# Mutating a nanobody against a Methylomagnum 2OG-Fe(II) oxygenase

The target is a 2OG-Fe(II) oxygenase superfamily protein from Methylomagnum ishizawai.

Target sequence: MHYLNAILNPAQCGFLNNALIALLRSGRLDWTQDNYVRDCCGLGDIPQVDEFYDTVERQVRPIIGPAAVRANSYSRIYFKGAYLKPHVDRPGLDWTLSVCSFAEVEWPISAQGLDYQVASVPIAPGDGVLMRGTRQVHWREELRCRPDQLVIQHFYHWSEPGAAAP

Starting nanobody, numbered sequentially along the chain: QVQLQESGGGLVQPGGSLRLSCAASGLTVGDNRASWYRQAPGKERELVATTIGDPPYIQYADSVKGRFTISRDNAKNTVSLQMNSLKPEDTAVYYCNLLYFTPLGVEDYWGQGTQVTVSS

Predicted structure:
């Protein structure tokens, strides 16, 4: 895991928060619940979220290398009781940057490194955590907070080229 | 200028009902998270109910579940709290709260409060 400080400023976080809340208000976010993730809603490839793809990519490019290409983005609003079951990401999401734009409570992400050591770190608003999502098992414990508290996070993905070649 | 004005408080007997209303001016209730909080003398302010989104995602404090109902009326730009089966423990000043997300940040607005007294 790579922790990145202040990859978005407060105004950029506010812009994202406003966009996500507007989508929530209009019924445009997906509430699908399963054993994998619950007590949240989200949507992929939101134009307002993708406006910052260049900004965040500039900061992660030295880590992911020149050959990695954009895959997609996804954003979620998390409520009391949300969790993320231990998993690796689906093929094609080789690098995942998790950016927090709003958090009223600390909610760490945990991951096993490629050296099998476990790290747990909260992501402060404006910060991000980059990991090899298809290779590092990662999870979140249950979000323990007041019912009026929430967390908003955005996931940017890059894929490594040529996995199937030659 | 943003203002929140609560109304509907008063003195009521145990088992009675009250309906609180919060009228907003200067911003739209339906755009953001709306909540009711309460504060009893000598205690910290505590969440009673919260609503966000459309259709609404609603949560209640455990102490009021099944007795209180939060609702929002976007046409009137109000958020309301229907309080049934009132108990002496519900005696408090009740505050309307809006958490407003803007492109520049997060803003937090509070009304002046309305007194609810549950006494025989």
């Amino acid at each position: 895991m790579h922790y990145l400080n202040a990859i978005l400023n407060p105004a950029q976080c506010g812009f994202l928060n406003n966009a996500l809340i507007a989508l929530l208000r209009s019924g445009r976010l997906d509430w699908t619940q399963d054993n994998y993730v619950r007590d949240c809603c989200g949507l992929g490839d939101i134009p307002q979220v993708d406006e910052f793809y260049d900004t965040v990519e500039r900061q992660v490019r030295p880590i992911i290398g020149p050959a990695a290409v954009r895959a997609n983005s996804y954003s979620r609003i998390y409520f009391k009781g949300a969790y993320l079951k231990p998993h690796v990401d689906r093929p094609g999401l080789d690098w995942t940057l998790s950016v927090c734009s709003f958090a009223e409570v600390e909610w760490p992400i945990s991951a096993q490194g490629l050296d099998y050591q476990v790290a747990s770190v909260p992501i402060a608003p404006g910060d991000g955590v980059l990991m090899r999502g298809t290779r590092q098992v990662h999870w979140r414990e249950e979000l323990r907070c007041r019912p009026d508290q929430l967390v908003i996070q955005h996931f940017y993905h890059w894929s490594e080229p040529g996995a199937a070649a030659p | 200028q943003v203002q929140l004005q609560e109304s509907g408080g008063g003195l009521v007997q145990p088992g009675g009902s009250l309906r609180l209303s919060c009228a907003a001016s200067g911003l739209t209730v339906g755009d953001n998270r709306a909540s009711w909080y309460r504060q009893a003398p000598g205690k910290e302010r505590e969440l009673v109910a919260t609503t966000i989104g459309d259709p609404p995602y609603i949560q209640y404090a455990d102490s009021v579940k099944g007795r209180f109902t939060i609702s929002r009326d976007n046409a009137k730009n109000t958020v309301s709290l229907q309080m049934n089966s009132l108990k002496p423990e519900d005696t408090a000043v009740y505050y309307c709260n809006l958490l407003y997300f803007t492109p520049l940040g997060v803003e937090d607005y509070w009304g002046q409060g309305t007194q609810v007294t549950v006494s025989s």

The structures were computed rather than measured, so every effect on binding is a prediction.

## 1. G53T + T102K

Binder G53, in CDR2, grazed target L24 and R25, while binder T102, in CDR3, grazed target G14 and N18. With both mutated, the binder was predicted to hold the target far more loosely than the incumbent, here the starting design. No reliable binding pose emerged. Either larger side chain could have crowded the target, but their effects could not be separated.

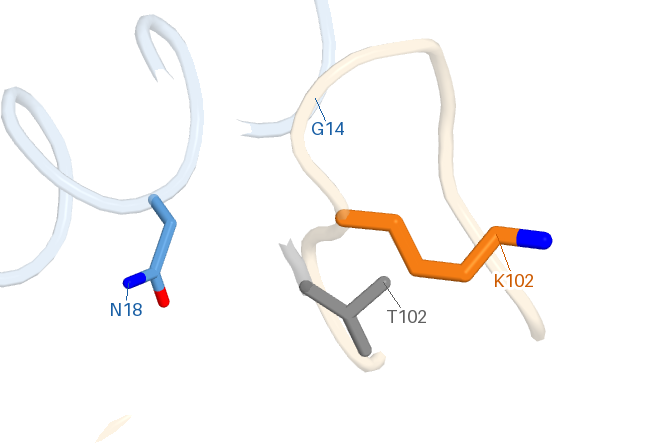
T102K near target G14 and N18, overlaid on the earlier pose, with the old side chain gray, the new one orange and target residues blue. Dashes in these pictures mark polar contacts in a single prediction; only those that persist from model to model count as bonds in the text.

## 2. T102I

This variant changed only T102, with its light contact to target G14 and N18. Placed in the incumbent, isoleucine shifted predicted binding very unfavorably, and the complex could not be modelled with confidence. Isoleucine keeps threonine's branching but is larger and lacks the hydroxyl, so added bulk may fit poorly beside this target helix.

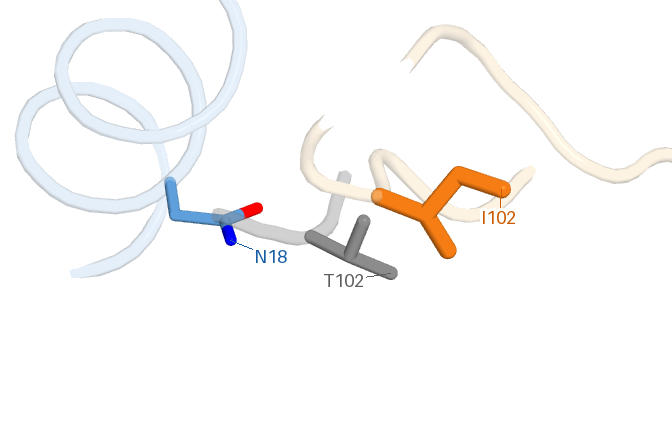
T102I beside target N18.

## 3. D54N

The backbone of CDR2 residue D54 hydrogen-bonded to the backbones of target L24 and G27. After D54N, the modelled interface was plausibly more stable, and this variant became the incumbent.

Asparagine kept both backbone bonds, so those contacts do not explain the gain. It has nearly the shape of aspartate without the charge, and may be easier to bury against the end of the target helix.

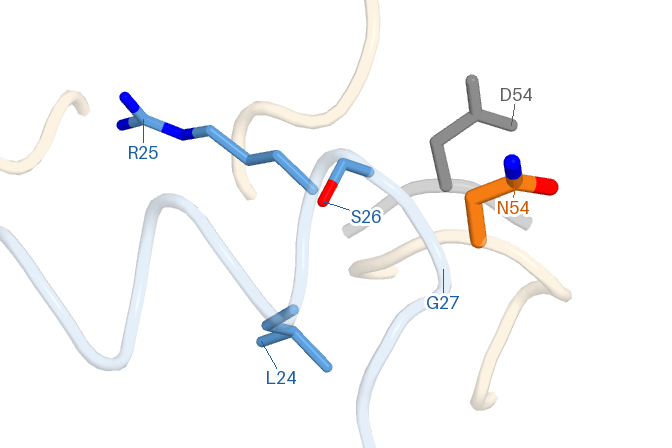
D54N with target L24, R25, S26 and G27.

## 4. Y100D

Y100, in CDR3, made only slight contact with target R25. Y100D yielded a binder predicted to grip far less firmly than the incumbent, with no dependable pose. An acid near an arginine looks attractive on paper, but the aromatic ring may have been supporting the binder's own loop.

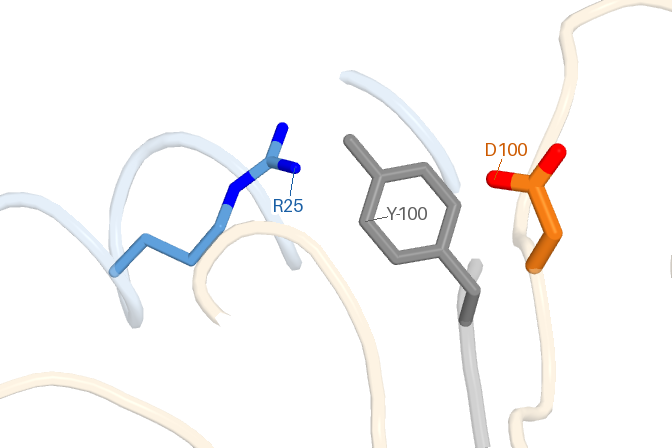
Y100D near target R25.

## 5. N32D + R33H

In CDR1, N32 hydrogen-bonded to target R25, and R33 lay against target D148 and hydrogen-bonded to its backbone. After the two mutations, the binder was expected to hold on much more loosely than the incumbent. Its placement became uncertain. Histidine lacks arginine's reach and dependable positive charge, which could matter beside D148, although N32D may also have contributed.

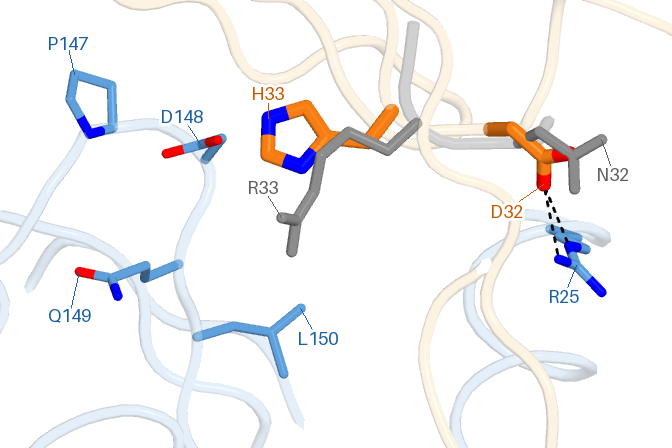
N32D + R33H with target R25 and P147 through L150.

## 6. N54I + Y57R

N54 made the backbone bonds to target L24 and G27. Y57, also in CDR2, rested on target W31 and F79 and hydrogen-bonded to target D39. Together, the mutations shifted computed binding strongly for the worse and left no convincing pose. Branched isoleucine may disfavor the backbone shape needed at 54, but the pair did not isolate that effect.

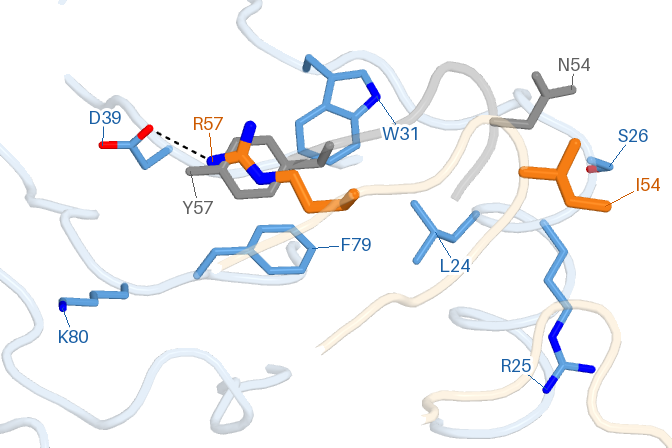
N54I + Y57R among target L24, R25, S26, W31, D39, F79 and K80.

## 7. D31E + Y57V

D31, in CDR1, leaned on target R25, while Y57 contacted target W31, F79 and D39. The modelled interface after both mutations was plausibly far less stable, with no trustworthy arrangement of the chains. Valine is probably too short to cover the two target aromatics. Glutamate keeps the charge at 31 but moves it outward, and its share of the loss is unknown.

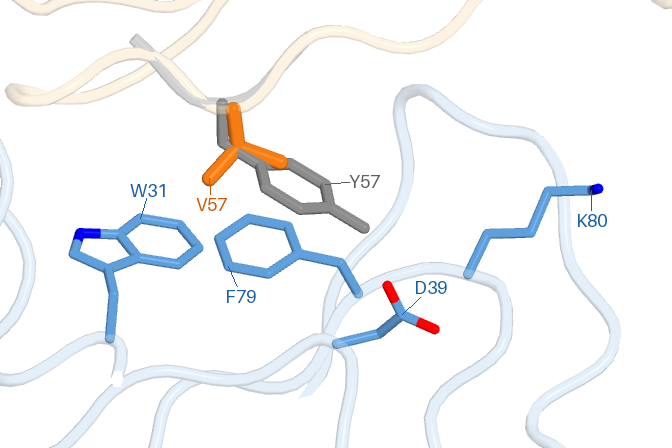
Y57V overlaid on the earlier pose, with target W31, D39, F79 and K80.

## 8. G53L

In the incumbent, G53 just brushed target L24. G53L gave a binder with a much weaker predicted grip and no well-defined position on the target. Glycine takes little room and allows backbone angles that other residues resist. Either property could matter immediately before the backbone bonds at binder position 54.

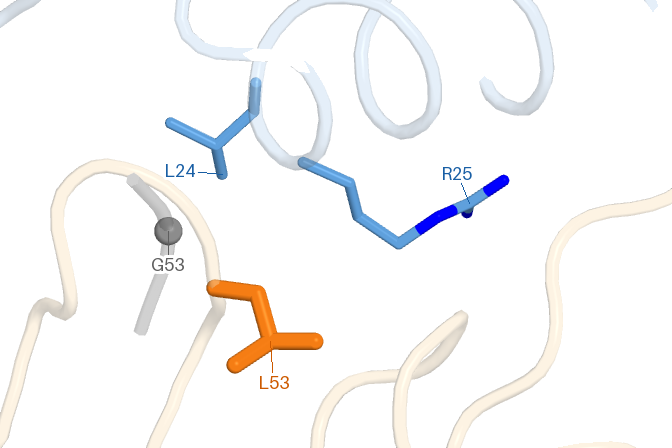
G53L beside target L24 and R25.

## 9. N54P

This mutation returned to N54 and its backbone pairing with target L24 and G27. With proline there, the binder was predicted to hold on far more loosely than the incumbent, and could not be placed reliably. Proline has no backbone NH to donate and restricts the chain's angles, so it probably disrupted the pairing that both aspartate and asparagine supported.

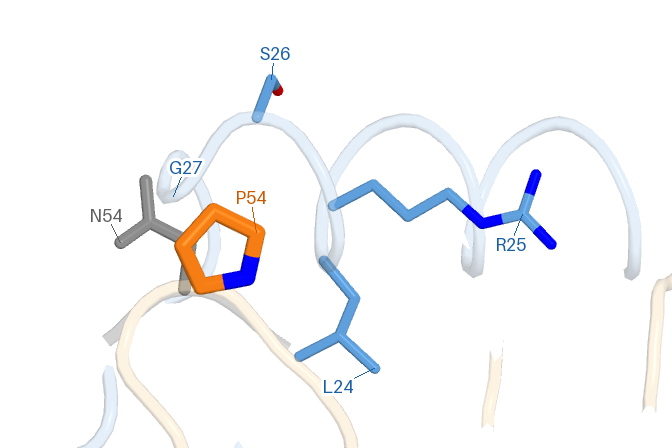
N54P with target L24 through G27.

## 10. N32K + Y100R

Both original residues met target R25, N32 through a hydrogen bond and Y100 through a glancing contact. Introducing the pair into the incumbent moved predicted binding sharply in the unfavorable direction. No credible pose remained. Two new positive charges near an arginine could be repulsive, and the loss of the ring, shared with Y100D, is another possible cause.

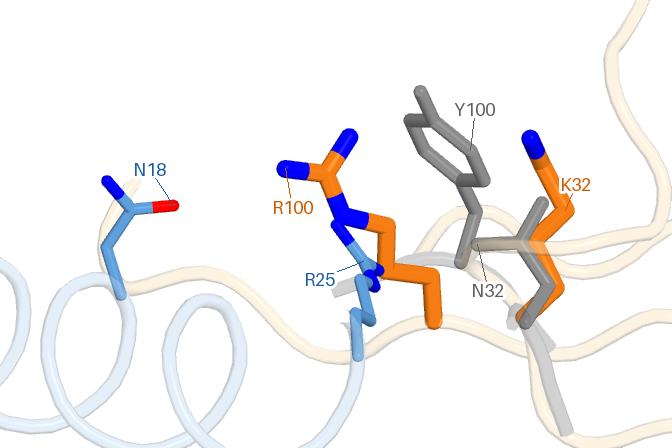
N32K + Y100R overlaid on the earlier pose, near target N18 and R25.

## 11. G53L + T102K

G53 lightly contacted target L24, and T102 lightly contacted target N18. The computed interface after these mutations was plausibly much less stable, and the docking was uncertain. G53L had done as much alone, so this variant said little about lysine, except that it offered no rescue.

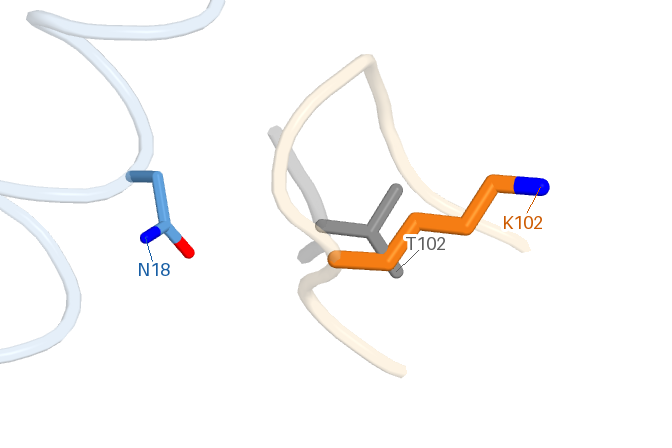
T102K overlaid on the earlier pose, beside target N18.

## 12. F101S

The ring of CDR3 residue F101 sat against target I21 and target F102. F101S produced a binder expected to grip far less firmly than the incumbent, with no settled pose. Small, polar serine cannot cover that hydrophobic patch, which suggests that the ring was an anchor.

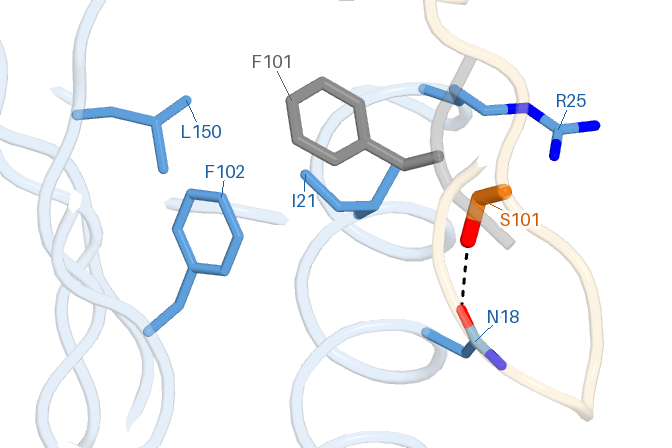
F101S among target N18, I21, R25, F102 and L150.

## 13. N32A + T102P

N32 hydrogen-bonded to target R25, and T102 skimmed target N18. After N32A + T102P, the binder was predicted to hold the target far more tightly than the incumbent, and both mutations were carried forward.

A32 made no consistent target contact, and P102 only grazed target G14 and N18. Elsewhere, binder D31 gained a salt bridge to target R25, binder R33 gained one to target D148, and framework Y37 gained a hydrogen bond to target R146. Binder T50 lost contact with target P147, and binder Q59 lost a hydrogen bond to the target K80 backbone.

Proline may have stiffened CDR3 in a useful shape, and alanine may have freed R25 to pair with D31. Neither mutation was tested alone, so the credit belongs to the pair.

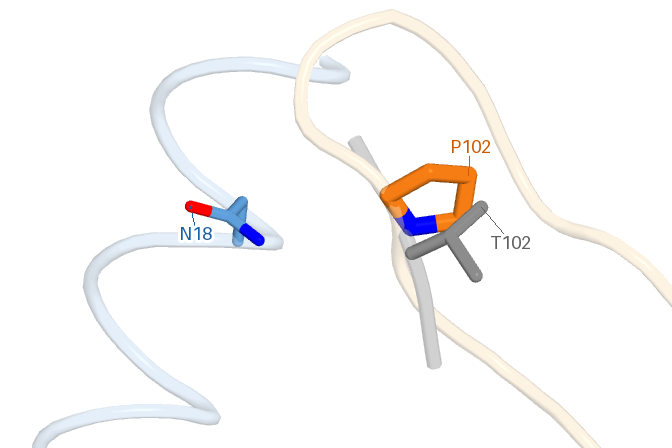
T102P beside target N18.

## 14. P102K

The newly installed P102 lay at the edge of target G14 and N18. Putting lysine in its place shifted predicted binding very unfavorably.

A pose persisted, with K102 brushing only G14. Binder N54 gained a hydrogen bond to the target R25 backbone, and F101 gained contact with target L150. However, the R33 salt bridge to target D148, the Y37 bond to target R146 and the F101 backbone bond to target N18 all disappeared. This suggests that a compact, rigid residue at 102 helps seat the wider interface.

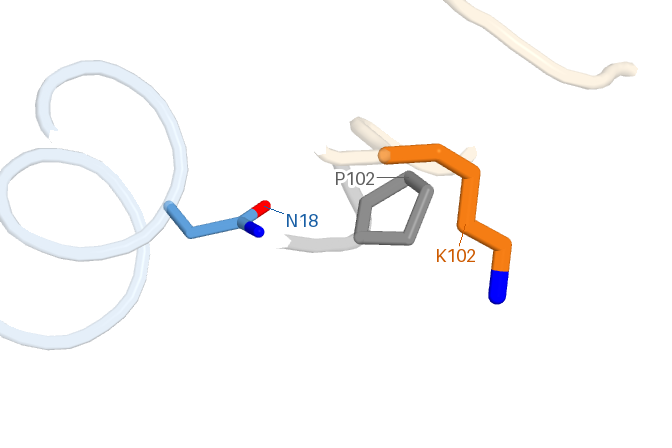
P102K beside target N18.

## 15. P103A

P103, in CDR3, rested against target N18 and shared a backbone hydrogen bond with target F15. After P103A, the modelled interface was plausibly far less stable, and no clear pose was found. Alanine can offer the same backbone carbonyl, so the loss more likely reflects the missing ring's rigidity or contact surface.

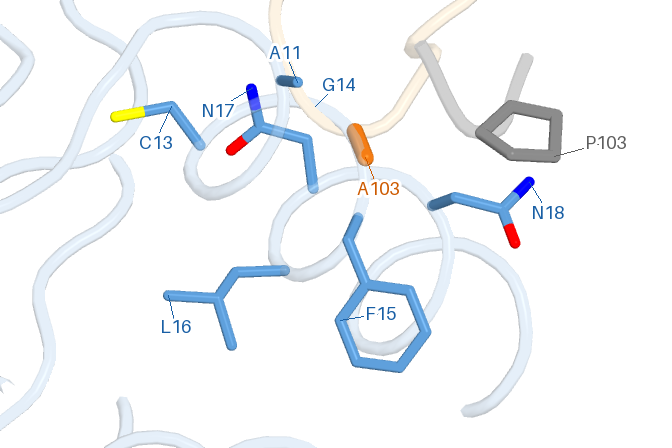
P103A overlaid on the earlier pose, with target A11 and C13 through N18.

## 16. Y57R

In this incumbent, Y57 lay across target W31 and F79. Y57R yielded a binder predicted to grip about as firmly, and the incumbent stayed.

Arginine kept both contacts and added a hydrogen bond to the target P147 backbone. Its long chain and flat, charged end can lie against aromatic rings, which probably let it stand in for tyrosine. That casts suspicion on N54I in variant 6, although the background differed.

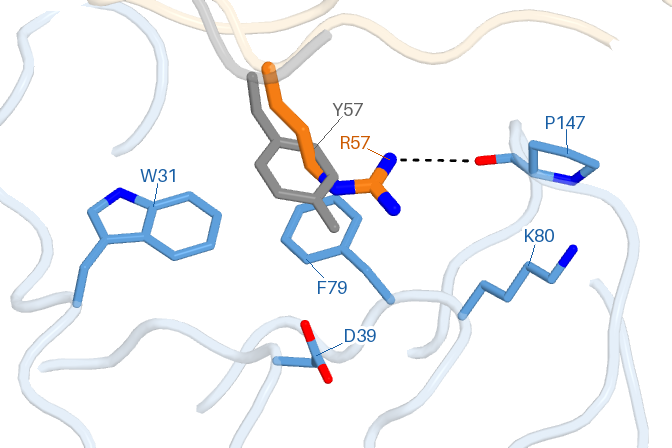
Y57R with target W31, D39, F79, K80 and P147.

## 17. Y57G

This mutation removed the side chain that covered target W31 and F79. The binder was then predicted to hold on far more loosely than the incumbent, and its pose was unresolved. Taken with the arginine and valine variants, this suggests that position 57 needs a side chain long enough to reach the aromatic pair.

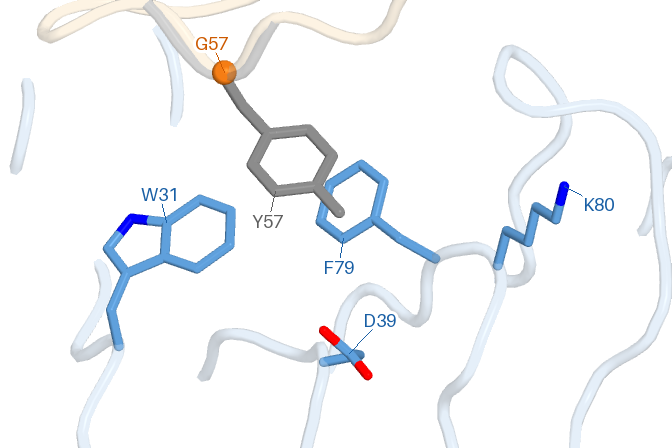
Y57G overlaid on the earlier pose, with target W31, D39, F79 and K80.

## 18. L104S

Binder L104, in CDR3, had marginal contact with target A11 and G14. Placed in the incumbent, L104S shifted predicted binding favorably and was kept.

Serine made no lasting target contact, and the backbone bond between P103 and target F15 was lost, so the contacts do not explain the improvement. A small polar residue may simply suit a largely exposed position better than leucine.

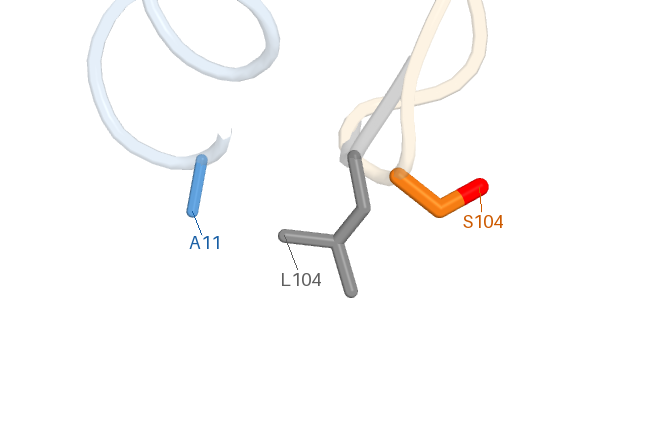
L104S near target A11.

## What this target wants from a binder

The best design carried N32A + D54N + T102P + L104S. It had a confidently modelled interface and was predicted to bind far better than the start.

Final sequence: QVQLQESGGGLVQPGGSLRLSCAASGLTVGDARASWYRQAPGKERELVATTIGNPPYIQYADSVKGRFTISRDNAKNTVSLQMNSLKPEDTAVYYCNLLYFPPSGVEDYWGQGTQVTVSS

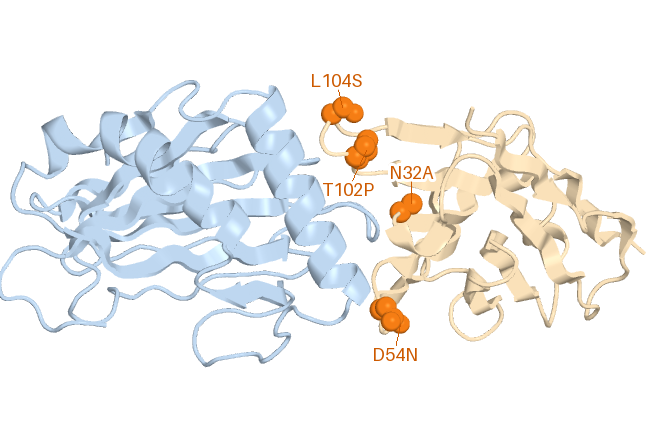
The final complex, with the target pale blue, the binder pale orange and side chains that differ from the start as orange spheres.

The predictions favor covering two hydrophobic patches. Binder F101 supplied a large nonpolar ring for target I21 and F102, with V106 alongside. Binder 57 needed a long side chain with a flat face, tyrosine or arginine, over target W31 and F79, while I52 contacted target L24 and F79.

The models also favor keeping the polar network, though these residues were not tested singly. Binder D31 paired with target R25, R33 with target E104 and D148, and Y37 with target R146 and D148. Binder L47, T50 and Q59 lined that same target loop.

For loop shape, the predictions favor glycine at binder 53, asparagine at 54 with its backbone paired to target L24 and G27, proline at 102 together with alanine at 32, proline at 103 and serine at 104. They argue against bulk at 53 or 102, proline at 54, charged replacements for Y100, and small residues at 57 or 101.